Nanobody mutations against a DUF424 domain-containing protein

The target is a DUF424 domain-containing protein: MAGLALDDVWVKVHKQGKQVLVAICDADLLGKEIKHGDVTIRITERFYGGFLTDIEEALRLMEEATSANLIGTKIVEAAVKRGFIHREAVVEIASIPHAMMVKV

The starting nanobody, numbered sequentially along its chain: ELQLVESGGGLVQAGGSLTVSCAASGFTSLLNYSHWSRQAPGKERELVATIYPGGHKVYADTVKGRFTISRDNAKNTLYLQMNSLKPEDTAMYYCARWNFLESPFFYWGQGTQVTVSG

This is the structural model for those sequences.
């Protein structure tokens, strides 16, 4: 049910010319600030705050995009499991997994 | 201000080697996602090599085994070592670097020309 969403992730689609970037974050991360060393990073609505959906739909959108930006344990592990992201390409920002995908 | 400046391009004979460099300045992201792309006249730009923040490297099939991407974080410089060059490698080579959360898209340099004569 849309009003009682069991959605796992926020998705925002960014388009510029032929470039399509799909930004995805775990639902509980939107709006949070995280610190990594001396740098404070905010997981902003502007960058990630499009619409809520489940991981399967987010991965389909990612597959059709020219690039993707993922933050959060749920979405990053799902993308690694599906083969979109090498585990060695995953980094942790304050213990939160982050990864990017870029297609040729 | 953010800048990426490629250098090291030139004319080289088939079978030769060349290293191109990309000096970065003004980037404040702790994450260094960088790649090299190339564009030959009349063709679409294609991804050549990517280096991820943790050091993992991915190459296009057309250059695998011949090209090596690397970086020197202390000098804020990205490299592409190109060996066994072919005329088909002739292109403008661009470096690109992502700046986390400041833009959804990569920043690009102006390019450096590599010409391989057969």
């Amino acid at each position: 049910m849309a009003g009682l969403a069991l959605d796992d992730v926020w998705v925002k689609v960014h388009k510029q010319g032929k470039q399509v970037l799909v930004a995805i974050c775990d639902a509980d991360l939107l709006g949070k600030e995280i610190k990594h060393g001396d740098v404070t990073i905010r997981i902003t609505e502007r960058f990630y705050g499009g619409f809520l959906t489940d991981i399967e739909e987010a991965l389909r959108l990612m597959e059709e995009a020219t690039s993707a930006n993922l933050i959060g344990t749920k979405i990053v592990e799902a993308a690694v499991k599906r083969g979109f992201i090498h585990r060695e390409a995953v980094v942790e920002i304050a213990s939160i997994p982050h990864a990017m995908m870029v297609k040729v | 201000e953010l800048q990426l400046v490629e250098s090291g391009g030139g004319l080289v004979q088939a079978g030769g080697s060349l290293t191109v460099s990309c000096a970065a300045s003004g980037f404040t992201s702790l994450l260094n996602y960088s790649h090299w792309s190339r564009q030959a006249p009349g063709k679409e730009r294609e991804l050549v090599a990517t280096i991820y923040p943790g050091g993992h490297k991915v190459y296009a099939d057309t250059v695998k085994g011949r090209f090596t991407i690397s970086r020197d974080n202390a000098k804020n410089t990205l490299y592409l070592q190109m060996n066994s060059l072919k005329p088909e490698d002739t292109a403008m080579y661009y470096c690109a670097r992502w700046n986390f959360l400041e833009s959804p898209f990569f920043y690009w340099g102006q390019g450096t020309q590599v010409t391989v004569s057969g």

All structures and mutation effects described here are computed predictions, not measurements.

The first candidate combines Y52N and H56Y in CDR2 with W98V in CDR3. In the starting binder, Y52 rests on target A89, H56 on target H86, E88 and A89, and W98 on target N69 and M100. With these mutations in place, the target is predicted to be engaged better, and this candidate becomes the incumbent, the design that further mutations build on. N52 hydrogen-bonds to the backbone of target A89, Y56 keeps the histidine's partners, and V98 only grazes target M100. The new hydrogen bond and the larger ring at 56 may both help, but their effects cannot be separated here.

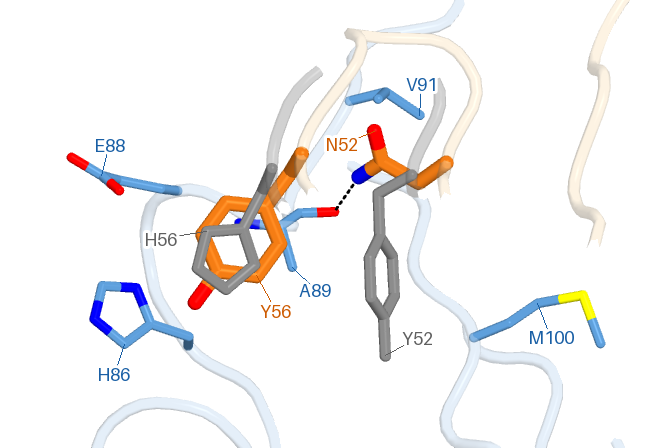
H56Y and Y52N near target H86, E88 and A89, with old side chains gray, new ones orange and target residues blue. Throughout, dashed lines are the polar contacts of just the one model drawn; the text counts only contacts that most of the models share.

Y33S removes a CDR1 tyrosine that hydrogen-bonds to target H98 and lies against both H98 and M100. With this mutation, predicted binding weakens, and the incumbent stays. Serine makes only slight contact with target M100, although binder L31 picks up target I41. The likely problem is reach: serine has a hydroxyl, but no ring to carry it outward or cover the surface.

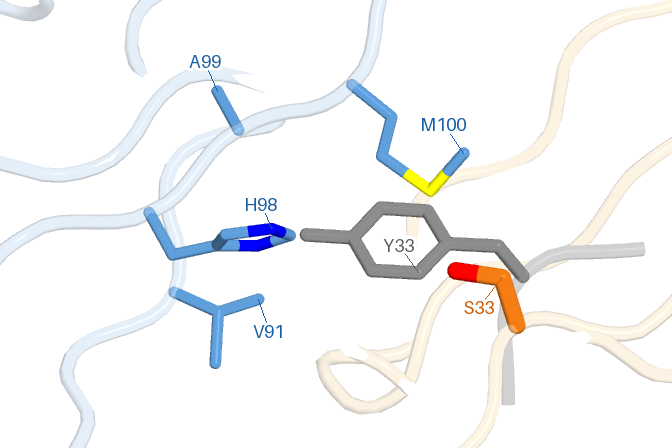
Y33S beside target V91, H98, A99 and M100.

Y56F takes the hydroxyl off the CDR2 ring that lies on target H86, E88 and A89. The predicted effect on binding is about neutral, and the incumbent keeps Y56. Phenylalanine meets the same residues, while binder P104 gains contact with target L21. This suggests that the ring does the work at 56 and the hydroxyl adds little.

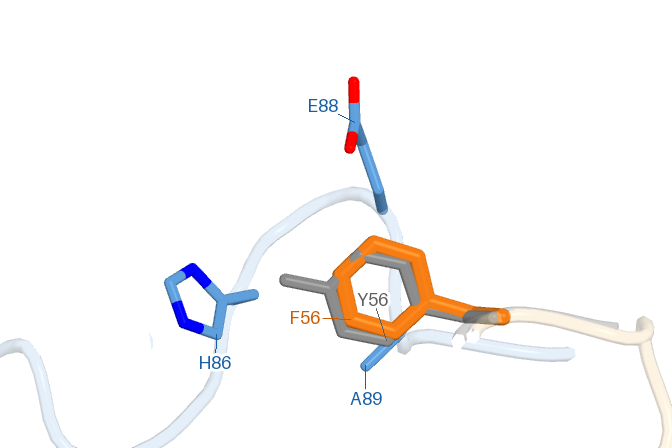
Y56F with target H86, E88 and A89.

The next candidate joins Y33F in CDR1 to P104I and F105Q in CDR3. In the incumbent, Y33 contacts target H98 and M100, P104 touches target H14, and F105 spreads over target H14, K15, Q16 and Q19. The variant's modelled grip on the target loosens, and it is set aside. F33 cannot make the hydrogen bond to target H98 and sits on M100 and V102. I104 touches target H14 and F47, and Q105 finds no lasting partner. The binder also shifts, and its F106 leaves target M100 and V102. Losing either the hydroxyl at 33 or the ring at 105 could contribute.

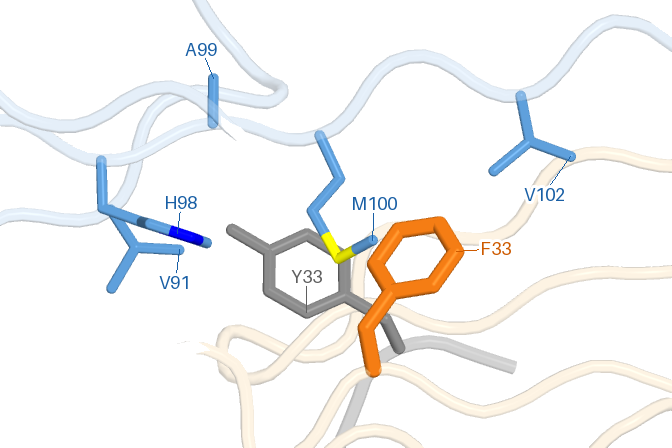
Y33F among target H98, M100 and V102.

Y33R, Y56M and F100L replace an aromatic residue in each CDR. Y33 sits on target H98 and M100, Y56 on target H86, E88 and A89, and F100 on target I41, I93 and H98. The predicted binding outlook is strongly negative, and none of the mutations is kept. The binder cannot be placed reliably on the target, so there are no new contacts to show which change is responsible.

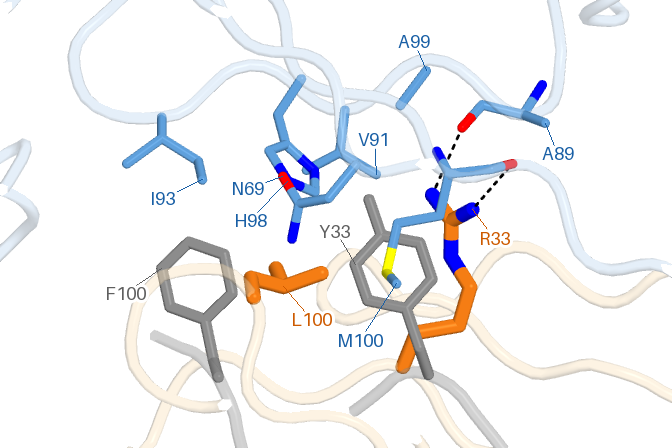
F100L and Y33R with target N69, I93, H98 and M100.

P53N in CDR2 comes together with P104A and F105H in CDR3. Beforehand, P53 leans on target V91, P104 on target H14, and F105 on target H14, K15, Q16 and Q19. Following these mutations, the binder is expected to hold the target less tightly, so the incumbent stands. N53 hardly reaches target V91, A104 still touches target H14, and H105 exchanges broad packing for a hydrogen bond to target Q16. The binder moves, with Y33 trading target H98 for V102 and F106 losing target M100. Replacing two prolines may relax the loops, though the lost packing at 105 is just as plausible a cause.

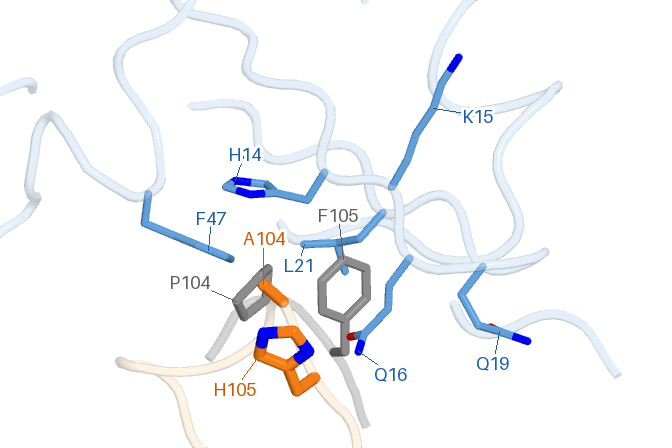
F105H and P104A near target H14, K15, Q16 and Q19.

Y56A cuts the CDR2 side chain covering target H86, E88 and A89 back to a methyl group. With Y56A in place, the target is predicted to be engaged worse than by the incumbent, and tyrosine is retained. Alanine keeps only a faint contact with target E88. Alongside the neutral Y56F, this points to the ring's broad face as the useful feature.

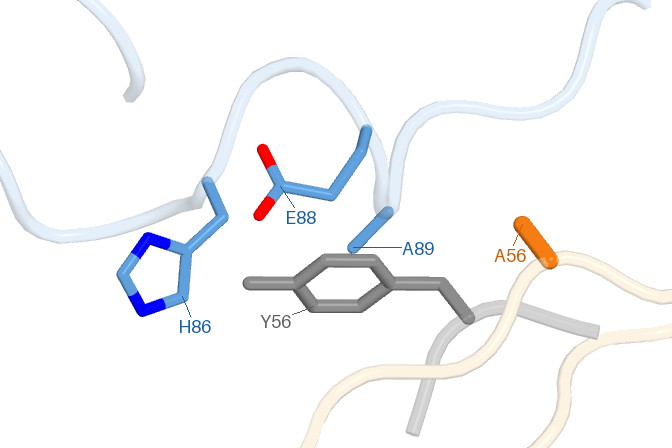
Y56A beside target H86, E88 and A89.

S103G removes a CDR3 side chain that just brushes target F47. With glycine here, predicted binding holds about steady, and the incumbent is unchanged. The contact with target F47 remains marginal, so the serine side chain probably contributes little to the interface.

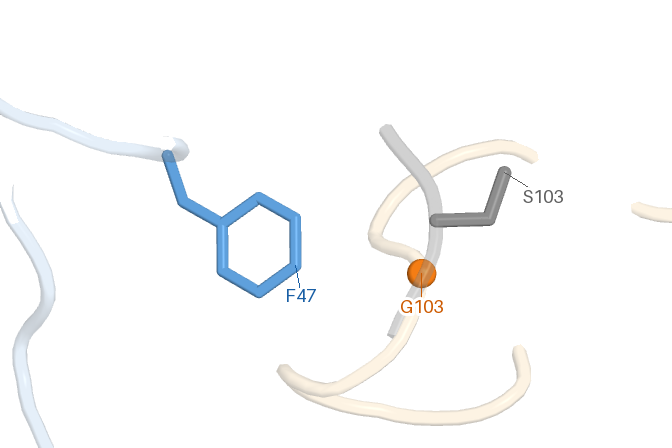
S103G next to target F47.

L31R puts a positive charge in CDR1, where leucine lies against target I93 and H98. The mutation is computed to be unfavorable for binding and is dropped. Arginine settles on no target residue, although binder Y33 gains a hydrogen bond to the backbone of target M100. A long, charged side chain is probably a poor match for the nonpolar surface of target I93.

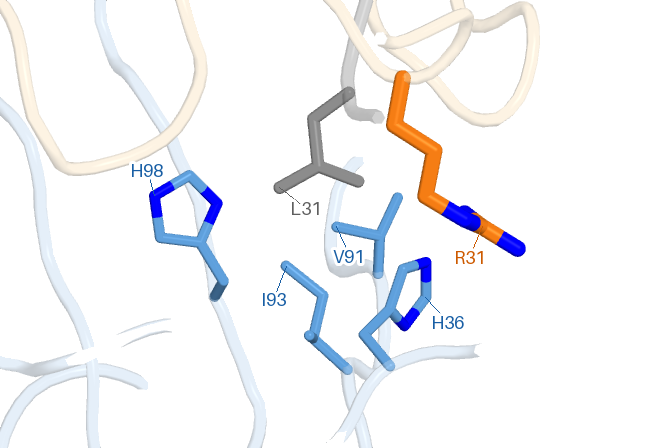
L31R with target H36, V91, I93 and H98.

Another candidate spans the three CDRs with Y33W, Y56K and V98L. In the incumbent, Y33 engages target H98 and M100, Y56 covers target H86, E88 and A89, and V98 lightly touches target M100. The predicted grip of this variant loosens sharply, and it is not carried forward. No dependable bound arrangement emerges, so contacts cannot explain the result. Crowding from the larger residues at 33 and 98 is one possibility, and the missing ring at 56 is another.

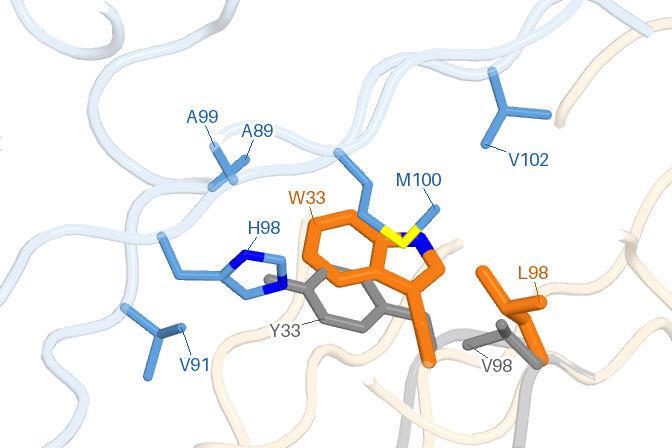
Y33W and V98L near target H98, M100 and V102.

L31I and Y33T in CDR1 are combined with N52D in CDR2. L31 touches target I93 and H98, Y33 touches target H98 and M100, and N52 hydrogen-bonds to the backbone of target A89. The computed outlook for binding is strongly negative, and the incumbent remains. I31 keeps only target I93 and T33 only target M100, while D52 touches target A89 without the hydrogen bond. Binder F100 gains target I71, and binder F106 loses target M100. Aspartate lacks asparagine's ability to donate a hydrogen bond, which may explain the change at 52, but the smaller CDR1 footprint could matter as much.

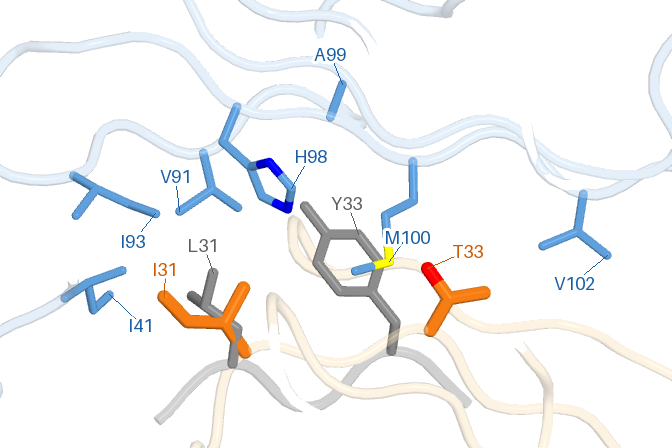
Y33T and L31I among target I93, H98 and M100.

N52L, on its own, replaces the CDR2 amide bonded to the backbone of target A89 with a nonpolar group of similar size. Following this mutation, the binder is predicted to bind far less tightly, so N52 stays. Leucine only skims target A89 and M100, and binder F106 comes away from target M100 and V102. The hydrogen bond therefore appears important, perhaps because it also sets how the binder sits on the target.

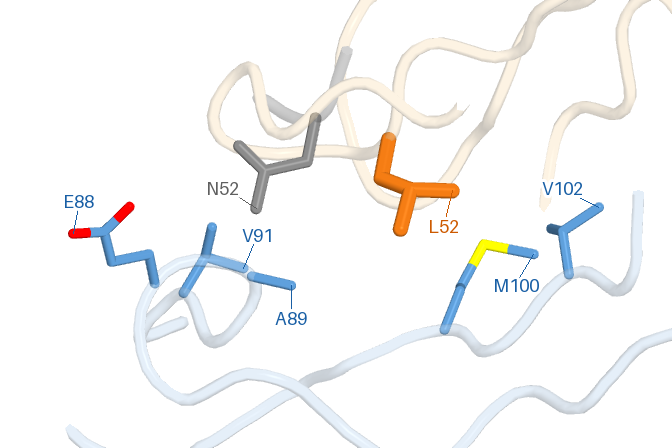
N52L beside target A89, M100 and V102.

L101F enlarges a CDR3 residue that nestles against target I41, F47 and Y48. With L101F in place, the target is predicted to be engaged better, and this candidate becomes the incumbent. Phenylalanine keeps the same partners, while the neighbouring binder F100 gains target F47, N69 and M100 and gives up I93. A ring probably fills this hydrophobic, partly aromatic patch more fully than leucine, and the repacking next door may also contribute.

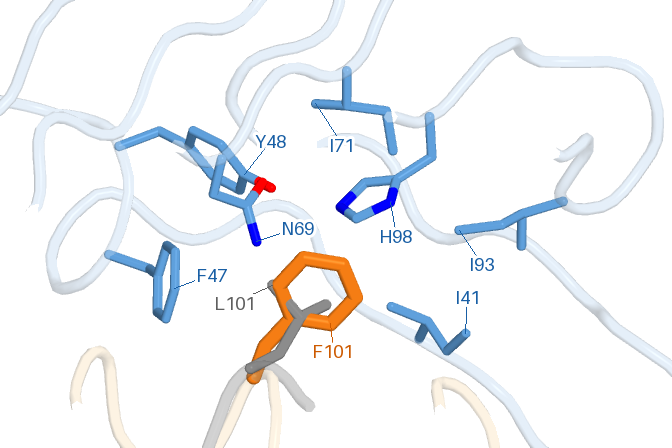
L101F with target I41, F47, Y48 and nearby residues.

S103E brings a negative charge to the CDR3 position that lightly contacts target F47. With glutamate here, modelled binding weakens, and serine is kept. The new side chain still only grazes target F47, but binder F101 trades target F47 for I93, and binder V98 loses its contact with target M100. The local contacts do not explain the loss. Since glycine is tolerated, added bulk or a second charge beside binder E102 may disturb the loop.

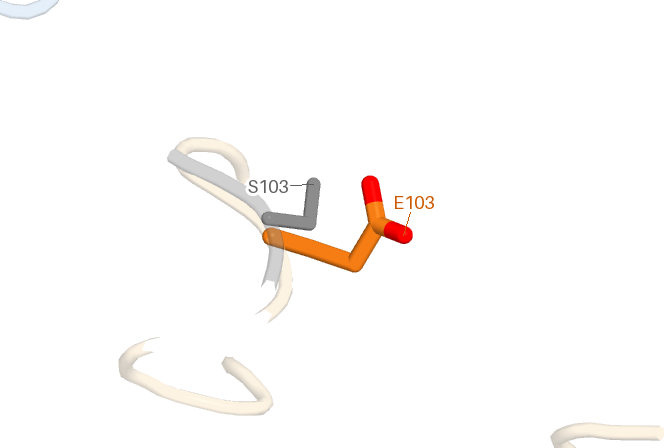
S103E, with no target residue close enough to be drawn.

L31M swaps the branched CDR1 side chain on target I93 and H98 for an unbranched, more flexible one. Its predicted effect on binding is unfavorable, and the incumbent keeps leucine. Methionine lies on target V91 and I93, while binder F100 loses target M100 and binder F101 loses target F47. With arginine also faring worse, the site seems to prefer leucine's compact shape, and hydrophobicity alone may not be enough.

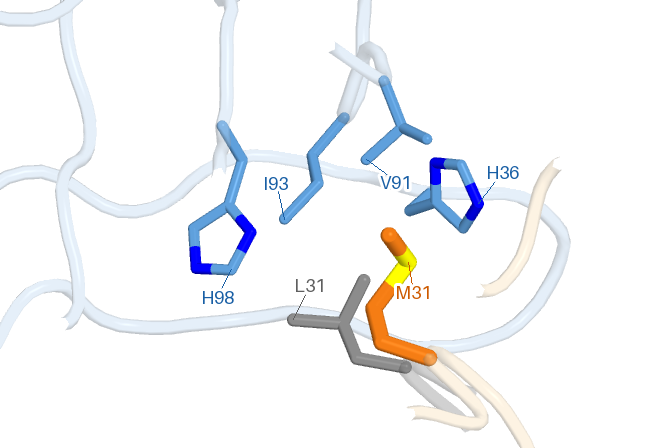
L31M near target V91, I93 and H98.

Y56L puts an aliphatic side chain in place of the CDR2 ring over target H86, E88 and A89. The variant's computed grip loosens greatly, and it is discarded. Leucine reaches target E88 and A89 but not H86. Elsewhere, binder L31 loses target H98 and binder F101 loses target F47. A flat ring again appears to suit this surface, although the contacts do not clearly explain why leucine costs so much when it keeps more of them than alanine.

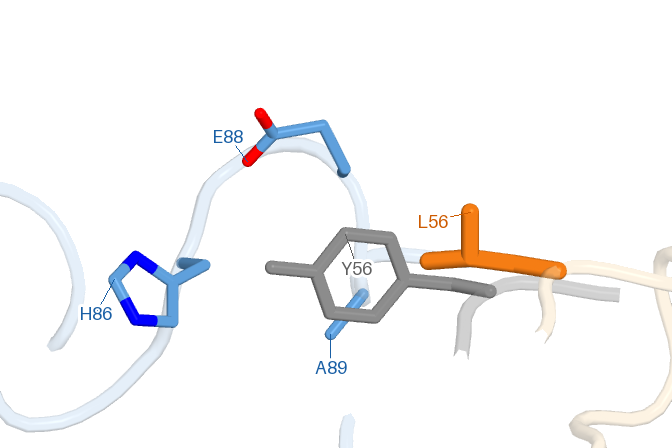
Y56L with target H86, E88 and A89.

L30S places a small polar residue in CDR1, where leucine rests on target H36 and V39. The predicted binding outlook is negative, so L30 remains. Serine retains only a slight touch on target V39. Binder L31 also loses target H98, and binder F100 and F101 both lose target F47. Leucine probably supplies nonpolar cover that serine is too short to provide.

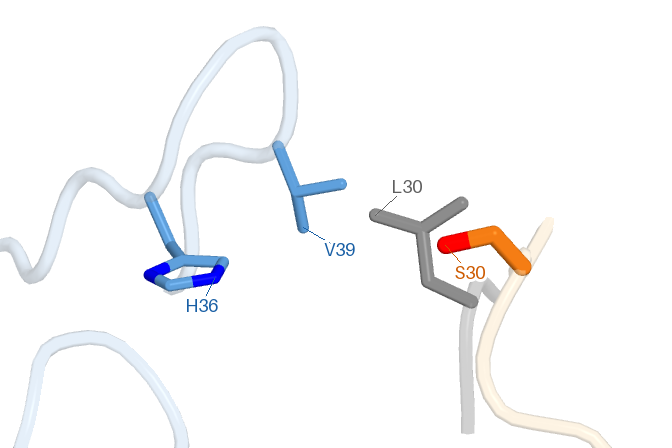
L30S beside target H36 and V39.

V98L, now on its own, lengthens the CDR3 side chain that sits against target M100 in the incumbent. Following this mutation, the binder is expected to bind less tightly, and valine stays. Leucine still contacts target M100, and a salt bridge appears between binder framework residue E44 and target K18. However, binder F100 loses target F47 and M100, and binder L31 loses target H98. The extra bulk may nudge the surrounding interface out of place by more than the salt bridge can repay.

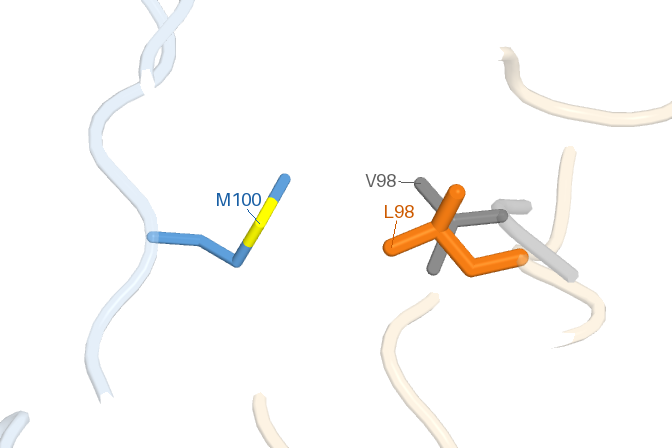
V98L next to target M100.

F100P replaces a CDR3 aromatic that touches target L21, F47, N69, H98 and M100. With F100P in place, the target is predicted to be engaged better, making this candidate the new incumbent. The phenylalanine's packing gives way to a hydrogen bond between the backbone of P100 and target N69. Binder F101 gains target I71 and I93 while losing F47, and binder L31 loses target H98. Proline may hold the loop in a shape that favors the hydrogen bond and reseats F101. Those two lost contacts also disappear in several poorer candidates, so they are unlikely to explain those results alone.

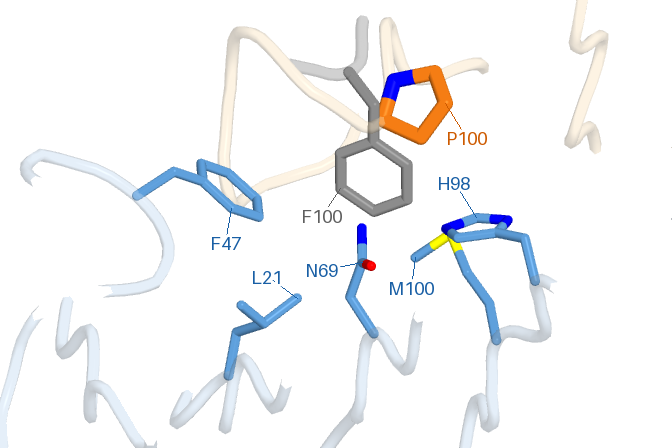
F100P among target L21, F47, N69, H98 and M100.

The best design overall carries Y52N, H56Y, W98V, F100P and L101F. Its interface is modelled with confidence, and its predicted binding is far better than that of the starting nanobody.

Its sequence is: ELQLVESGGGLVQAGGSLTVSCAASGFTSLLNYSHWSRQAPGKERELVATINPGGYKVYADTVKGRFTISRDNAKNTLYLQMNSLKPEDTAMYYCARVNPFESPFFYWGQGTQVTVSG

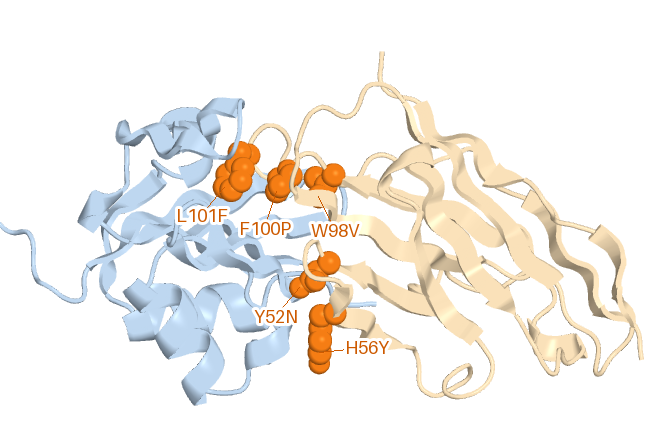
The whole final complex, with the target pale blue, the binder pale orange and the side chains that differ from the start as orange spheres.

Against this target, the predictions favor well-fitted nonpolar side chains supported by a few hydrogen bonds. In CDR1, they favor leucines at 30 and 31, against target H36 and I93, and a tyrosine at 33 that hydrogen-bonds to target H98 and covers M100. In CDR2, they favor asparagine at 52 for its bond to the backbone of target A89, and either tyrosine or phenylalanine at 56, over target H86, E88 and A89.

In CDR3, the preferred combination is a compact valine at 98, a proline at 100 whose backbone bonds to target N69, and a phenylalanine at 101 among target I41, Y48, I71, I93 and H98. Binder P53, P104 and F105 also look worth keeping, though they are changed only in combinations. Binder F106, on target M100 and V102, is never mutated, nor are binder L47 and E102, which meet target V104 and R46 respectively.

The predictions disfavor serine at binder positions 30 and 33, long flexible residues at 31, leucine at 52 or 98, loss of the ring at 56, and glutamate at 103. Leucine at 52 or 56 carries the largest predicted cost of any single mutation tried.